# Reshaping a minibinder against a histidine-containing phosphotransfer protein

The starting design was an 88-residue minibinder that laid its second and third helices across a helical face of its target, a histidine-containing phosphotransfer protein from Saliceae.

Target sequence: MDFGVAEEVEWKHLTGARWGLLNNLHHCFIASEQGIVNAQFCHIQTLKTEEEPDHVVRLINTYSIDVESILFELGSYIDLPDVDFSKLAALAQQVEERSSLMGAEHMRLACADLIQACRQMDKRNLSLSFNWIKNEFAHIRTKLEVIVQMERKIMRLESKHKK

Starting binder: MSLADRAIDIIDRYADAPDSPDDLYELIDELVDILAEYVRKAVRSGEFNPKRIRRLIAALIEMRREVDRNGDGRDLFADVRSEFEELR

Folding the sequences together gives this model.
Amino acid sequence: MDFGVAEEVEWKHLTGARWGLLNNLHHCFIASEQGIVNAQFCHIQTLKTEEEPDHVVRLINTYSIDVESILFELGSYIDLPDVDFSKLAALAQQVEERSSLMGAEHMRLACADLIQACRQMDKRNLSLSFNWIKNEFAHIRTKLEVIVQMERKIMRLESKHKK
Amino acid sequence: MSLADRAIDIIDRYADAPDSPDDLYELIDELVDILAEYVRKAVRSGEFNPKRIRRLIAALIEMRREVDRNGDGRDLFADVRSEFEELR
């Protein structure tokens, strides 16, 4: 029997939430050094409380779900023969605002570029900017998923302990 | 007293106390709470040094792993203490 595994799990339950925060801050600061996120994103990681242990996961999941939905809608309008630049700009503004609140800096910049293409009625730059947004969203989802997976692991360990 | 000074005082107090794994986990938890408060204040004030904070995070992770592995992380107290001194 591997007694070290059972003892290691028991040792970790007292520090699970702080262990999760420490690891997530590490990932956030790496991403911030790369410019993908800014300091607001790192700040968000510190907002979890014992009373609301899923707060950060909820913020991240809400962002990911909302942005995915808006980008799907954007994609359907951008392909229409009669491009509605005003509608596309409004959709991109919604993603830009959410990205600013989350600290998703590369997403915010990509959205600003699309909004500018809409103002110029520049259909070629519209397509390029939308591809940039899609690539940035795929990239940040990877970073967000690492954080969410760690948070879920910690919540599972804390739940096991609360019986 | 600054947040860094609080962390240094806590480390020094634990260095003088009886050694147990539970005490070391409690120390790490207290230091992480101070780190979180430091990050919140640094972001709001604009005094944000991401490289130094990242080094402190890495030192705390290493201490936590050492306690997990061997039940003891006291050899890493000087490293963690030094990283908090850099944040003063």

At the centre, the binder's Val32, Ile57, Leu60 and Ile61 gathered around target Leu22, while its Val39, Phe48 and Ile53 helped cover target Phe29. Salt bridges flanked this hydrophobic patch, joining binder Asp33 to target Arg18 and binder Arg54 to target Glu33.

All structures and outcomes here were computed, and none was confirmed by experiment. Each trial was built on and compared with the baseline, the best design up to that point.

## Trial 1: arginine 40 to serine and isoleucine 57 to tyrosine

With Ser40 and Tyr57, the design was far inferior by the score. Binder Arg40 had hydrogen-bonded to the backbone of target Thr46, and Ile57 had nestled among target Leu22, Leu25, His26 and Phe29. The variant could not be placed reliably. Tyrosine may have crowded the centre, but neither substitution was tested alone.

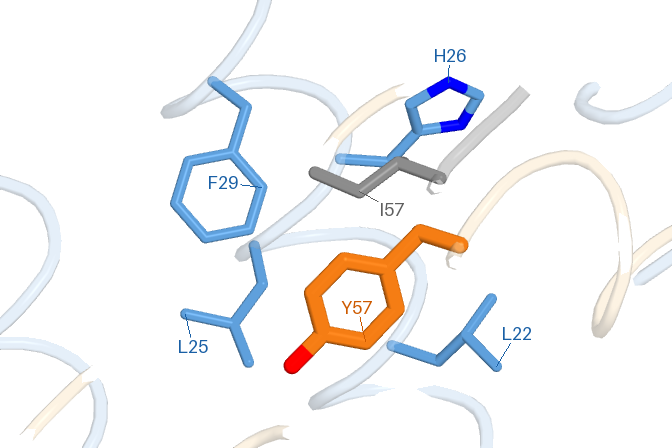
Isoleucine 57 (gray, old) to tyrosine (orange, new), with target Leu22, Leu25, His26 and Phe29 in blue. In every panel, a dashed line is a polar contact in that particular model; the text goes by what most predictions agree on, which may be fewer bonds.

## Trial 2: proline 21 to phenylalanine and aspartate 68 to tyrosine

Phe21 and Tyr68 left predicted affinity about the same. Binder position 21, in helix 2, made no consistent contact either way. Tyr68, in helix 3, reached target His13, but contacts with target Thr15 disappeared, perhaps cancelling the gain.

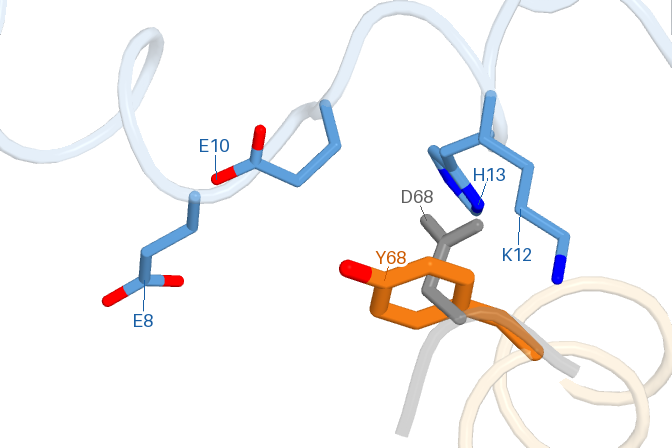
Aspartate 68 to tyrosine, with target Glu8, Glu10, Lys12 and His13.

## Trial 3: leucine 35 to phenylalanine

The Phe35 variant underperformed in silico. From helix 2, leucine had only grazed target Leu22 and Leu25, whereas the ring pressed against both. Elsewhere, binder Val39 left target Thr46 and Pro50 left target Phe29, suggesting that the added bulk disturbed the wider fit.

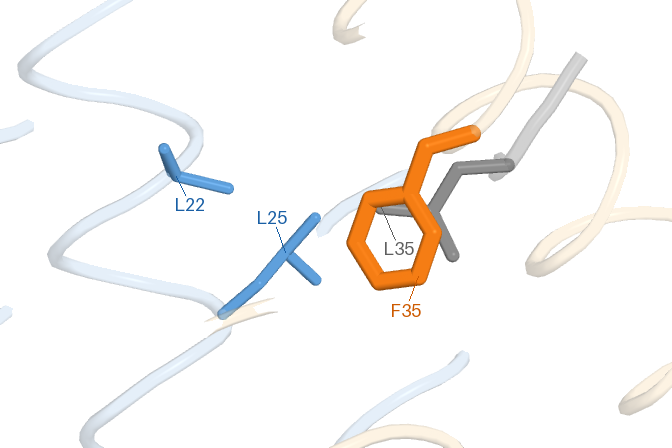
Leucine 35 to phenylalanine, beside target Leu22 and Leu25.

## Trial 4: aspartate 22 to glutamate

Glu22 made no appreciable difference to the modelled interface. Aspartate, early in helix 2, had merely brushed target Leu14, and the longer side chain, with the same charge, found no steady partner.

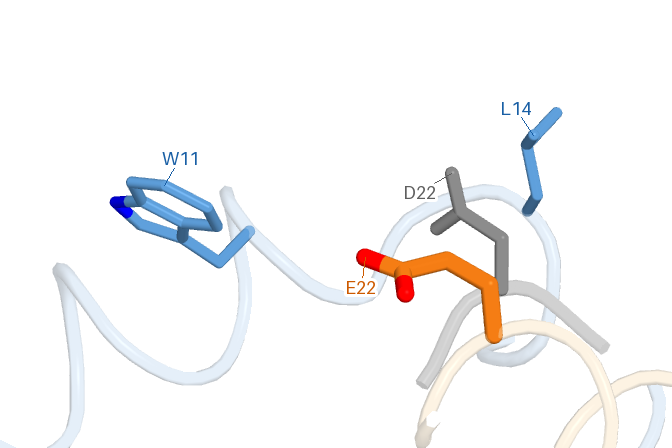
Aspartate 22 to glutamate, with target Trp11 and Leu14.

## Trial 5: aspartate 68 to tryptophan

With Trp68, the design performed like the baseline in silico. Unlike aspartate, the large ring reached target Val9 and His13, and binder Arg64 moved its hydrogen bonding to the backbone of target Lys12 and His13. Contacts with target Thr15 were again lost, so aromatics here seemed to trade one interaction for another.

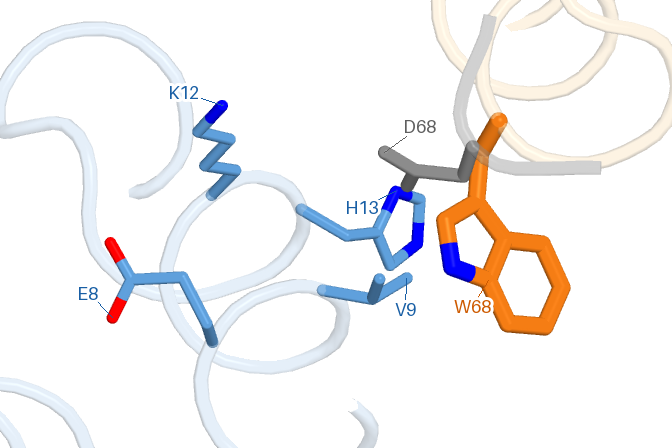
Aspartate 68 to tryptophan, with target Glu8, Val9, Lys12 and His13.

## Trial 6: aspartate 22 to alanine and alanine 36 to valine

Predicted affinity increased with Ala22 and Val36, and both entered the baseline. Ala22 settled against target Trp11. Val36, farther along helix 2, kept alanine's contact with target Thr46 and also reached target Leu21. Shedding a charge near an aromatic ring and adding a little nonpolar bulk were both plausible benefits, but their contributions could not be separated.

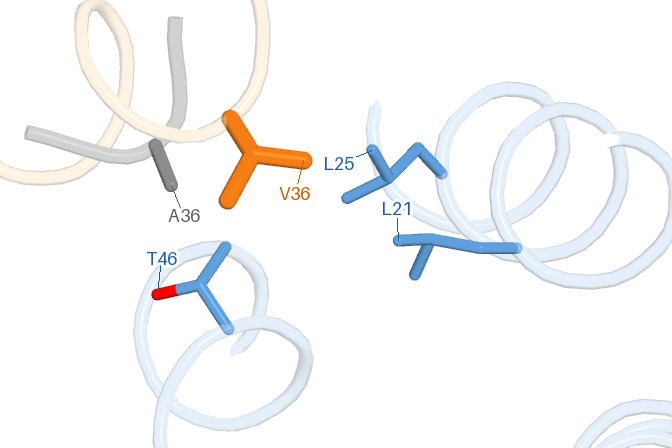
Alanine 36 to valine, with target Leu21, Leu25 and Thr46.

## Trial 7: proline 50 to isoleucine and isoleucine 53 to leucine

The Ile50 and Leu53 pair was roughly level by the score and was not kept. Early in helix 3, position 50 exchanged target Phe29 for Ser32 and Glu33, polar partners that probably offered isoleucine little. Position 53 stayed on target Phe29.

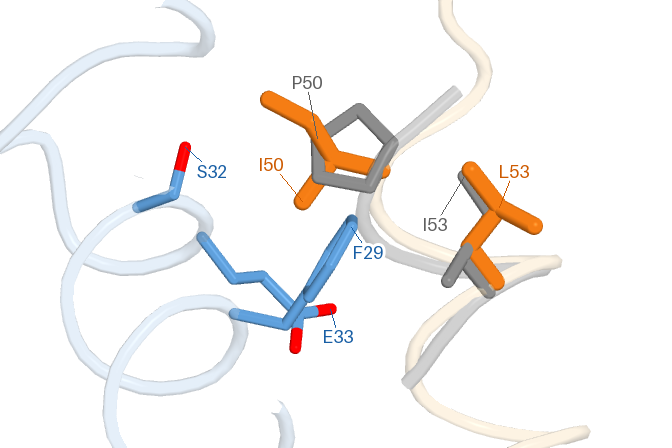
Proline 50 to isoleucine and isoleucine 53 to leucine, with target Phe29, Ser32 and Glu33.

## Trial 8: isoleucine 53 to leucine

On its own, Leu53 left predicted affinity essentially unchanged. Both isomers rested on target Phe29, which suggested that the ring accepted either branching pattern.

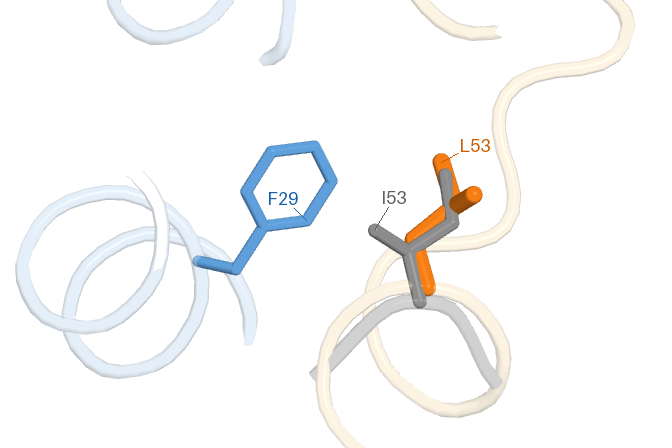
Isoleucine 53 to leucine, beside target Phe29.

## Trial 9: isoleucine 57 to serine

The Ser57 variant was predicted to bind more tightly and became the baseline. Serine gave up isoleucine's contacts with target Leu22 and Leu25, stayed against His26 and Phe29, and hydrogen-bonded to that histidine. Binder Leu35 now reached target Phe29, and Val39 reached target Cys42 and His43, although some peripheral packing was lost. A small hydroxyl side chain may have satisfied the histidine while letting helix 2 settle.

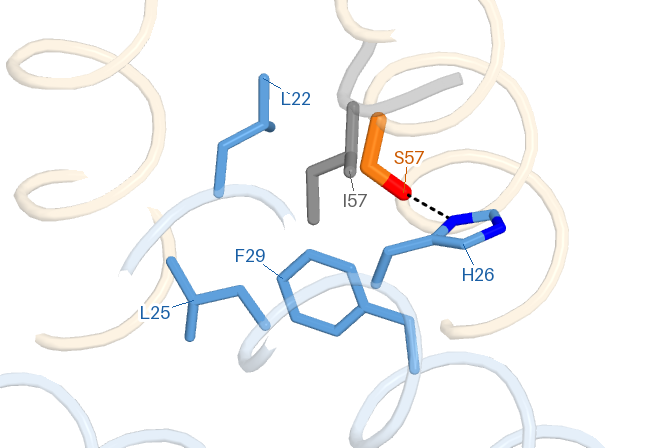
Isoleucine 57 to serine, with target Leu22, Leu25, His26 and Phe29.

## Trial 10: valine 36 to tryptophan and valine 39 to leucine

The modelled interface deteriorated sharply with Trp36 and Leu39. Binder Val36 had lain against target Thr46, and Val39 against target Phe29, Cys42 and His43. No dependable binding arrangement emerged. Enlarging side chains on successive helical turns probably overfilled the space, though either could have been responsible.

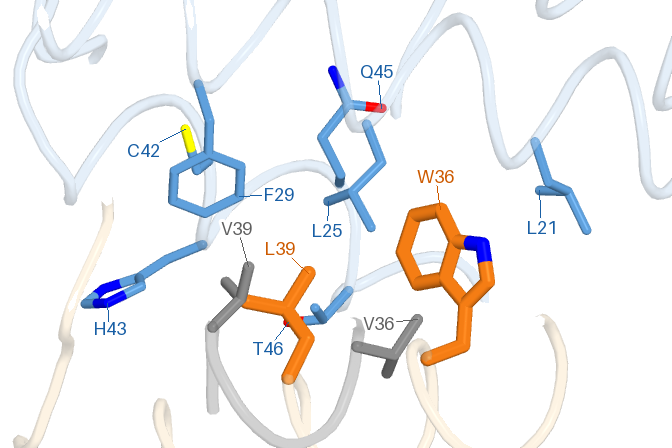
Valine 36 to tryptophan and valine 39 to leucine, with target residues including Phe29, Cys42, His43 and Thr46.

## Trial 11: leucine 35 to phenylalanine

On the updated baseline, Phe35 again decreased predicted affinity. It kept leucine's contact with target Phe29 and added target Leu22. However, binder Val32 lost that same leucine, and Val39 lost target Cys42 and His43. The ring apparently gained packing at its neighbours' expense.

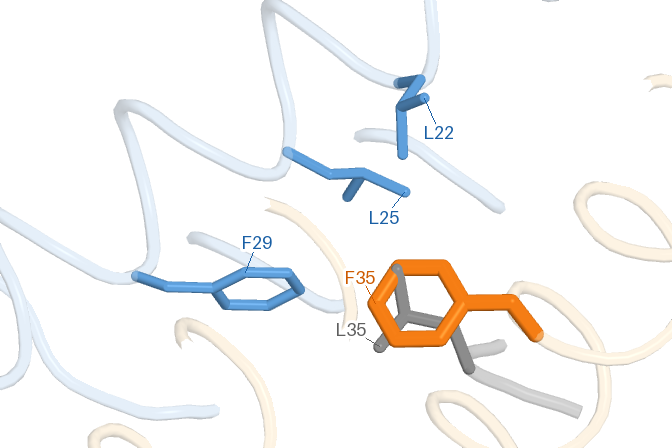
Leucine 35 to phenylalanine, with target Leu22, Leu25 and Phe29.

## Trial 12: lysine 51 to arginine

Arg51 was about equal to the baseline by the score. Both positively charged side chains leaned from helix 3 onto target Glu33, so the local chemistry hardly changed.

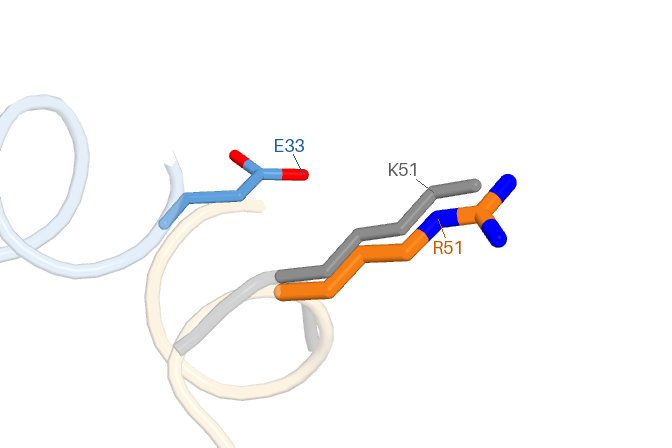
Lysine 51 to arginine, beside target Glu33.

## Trial 13: phenylalanine 48 to alanine

With Ala48, the design was predicted to bind more weakly. From the loop between helices 2 and 3, phenylalanine had covered target Phe29, Ala39 and Cys42, whereas alanine only skimmed Ala39. Binder Leu35 and Val39 also lost contacts, suggesting that the ring supported the surrounding hydrophobic cluster.

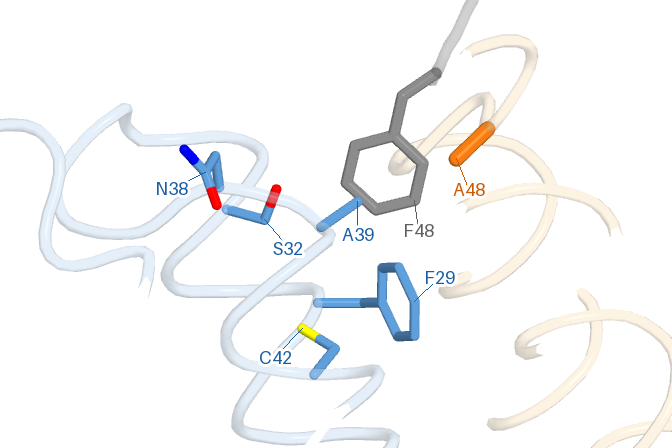
Phenylalanine 48 to alanine, with target residues including Phe29, Ala39 and Cys42.

## Trial 14: arginine 54 to tyrosine and arginine 64 to asparagine

Together, Tyr54 and Asn64 in helix 3 underperformed severely in silico. Tyrosine stayed on target His26 and Phe29 but lost Ile30 and, being uncharged, the salt bridge to Glu33. Asn64 still touched target Trp19. Binder Leu35, Val39 and Phe48 all came off target Phe29. The salt bridge may have helped position that cluster, but its role was not isolated.

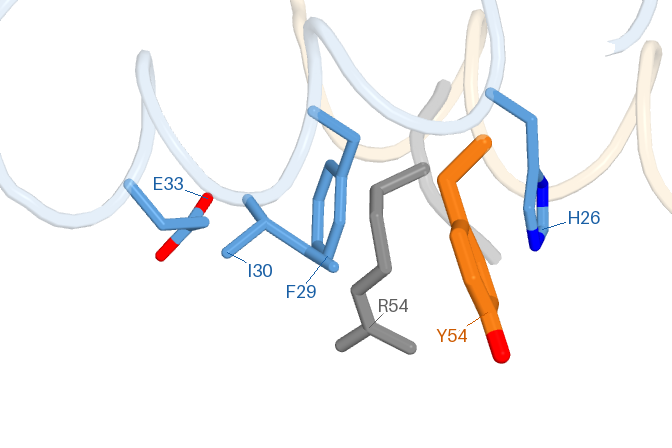
Arginine 54 to tyrosine, with target His26, Phe29, Ile30 and Glu33.

## Trial 15: alanine 58 to leucine

Predicted affinity held about steady with Leu58. Alanine, in helix 3, had scarcely reached target His26, while leucine lay against it. The contacts did not explain why this brought no benefit.

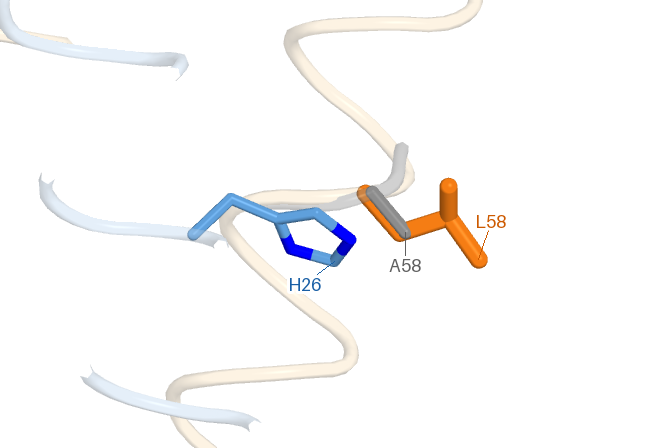
Alanine 58 to leucine, beside target His26.

## Trial 16: arginine 44 to proline

The modelled interface improved with Pro44, which was carried forward. Arginine had lacked a steady partner, but proline's ring met target His43. Binder Ala22, Val36 and Val39 regained target Trp11, Leu21 and Thr46, respectively, while Val39 released the histidine. Proline usually disrupts helices, but near the end of helix 2 its rigidity may have been easier to accommodate.

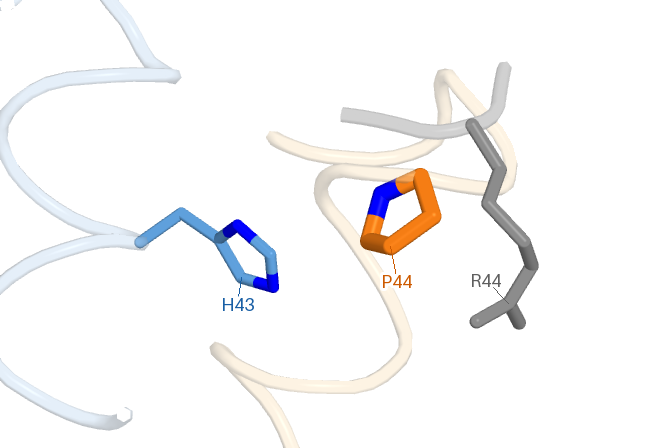
Arginine 44 to proline, beside target His43.

## Trial 17: leucine 35 to histidine and leucine 60 to aspartate

Predicted affinity decreased steeply with His35 and Asp60. The binder's leucines had covered target Phe29 and Leu22, respectively, and the variant's placement was uncertain. Burying polar groups, especially a carboxylate, against nonpolar partners is costly and probably hurt here, although neither substitution could be singled out.

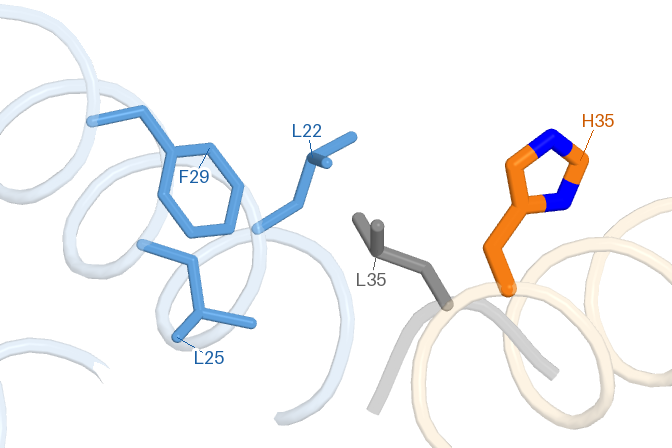
Leucine 35 to histidine, overlaid on the earlier design's pose, with target Leu22, Leu25 and Phe29.

## Trial 18: valine 39 to asparagine and isoleucine 61 to lysine

The design with Asn39 and Lys61 was inferior by the score. Asn39 retained target Phe29, Cys42 and Thr46 and hydrogen-bonded to the cysteine's backbone. Lys61 retained target Trp19, Leu22 and His26 and hydrogen-bonded to target Asn23. For the pair, the new bonds may not have repaid the cost of stripping water from polar side chains.

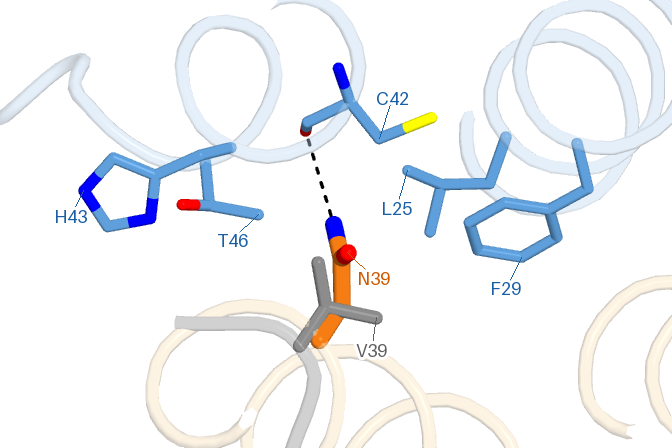
Valine 39 to asparagine, with target residues including Phe29, Cys42 and Thr46.

## The final design

The best design, far superior to the start by the score, combined aspartate 22 to alanine, alanine 36 to valine, arginine 44 to proline and isoleucine 57 to serine.

Final binder: MSLADRAIDIIDRYADAPDSPADLYELIDELVDILVEYVRKAVPSGEFNPKRIRRLSAALIEMRREVDRNGDGRDLFADVRSEFEELR

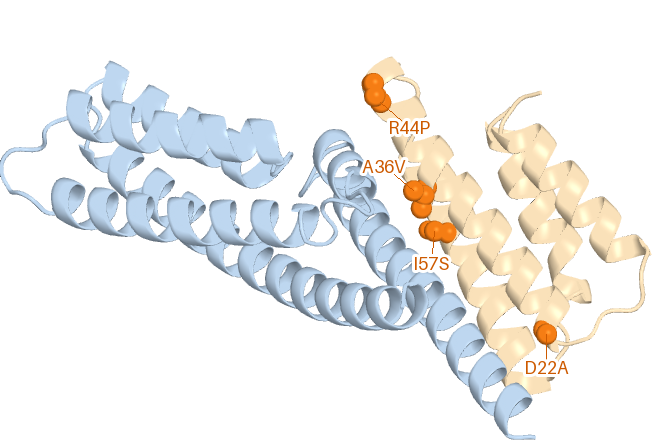
The final complex, with the target pale blue, the binder pale orange and the substituted side chains as orange spheres.

## What this target wants from a binder

The predictions favored closely fitted hydrophobic cover for target Leu22 and Phe29. Binder Val32, Leu60 and Ile61 supplied it for the leucine, and Leu35, Val39, Phe48 and Ile53 for the phenylalanine. The preferred size depended on the site: phenylalanine outperformed alanine at binder position 48 but underperformed leucine at 35.

Around that core, the favored design placed polar groups opposite suitable partners: Ser57 at target His26, Arg54 at target Glu33, Asp33 at target Arg18, and Asp29 and Arg64 at target Thr15, with Arg40 bonding to the backbone of target Thr46. Compact nonpolar residues suited helix 2, namely Pro44 against target His43 and, as a pair, Ala22 and Val36 against target Trp11 and Leu21.

The predictions argued against added bulk at binder positions 36 and 39 together, polar pairs at 35 and 60 or at 39 and 61, serine 40 combined with tyrosine 57, and replacing both Arg54 and Arg64. The substitutions tried at binder positions 21, 50, 51, 53, 58 and 68 mattered little, even when they added contacts.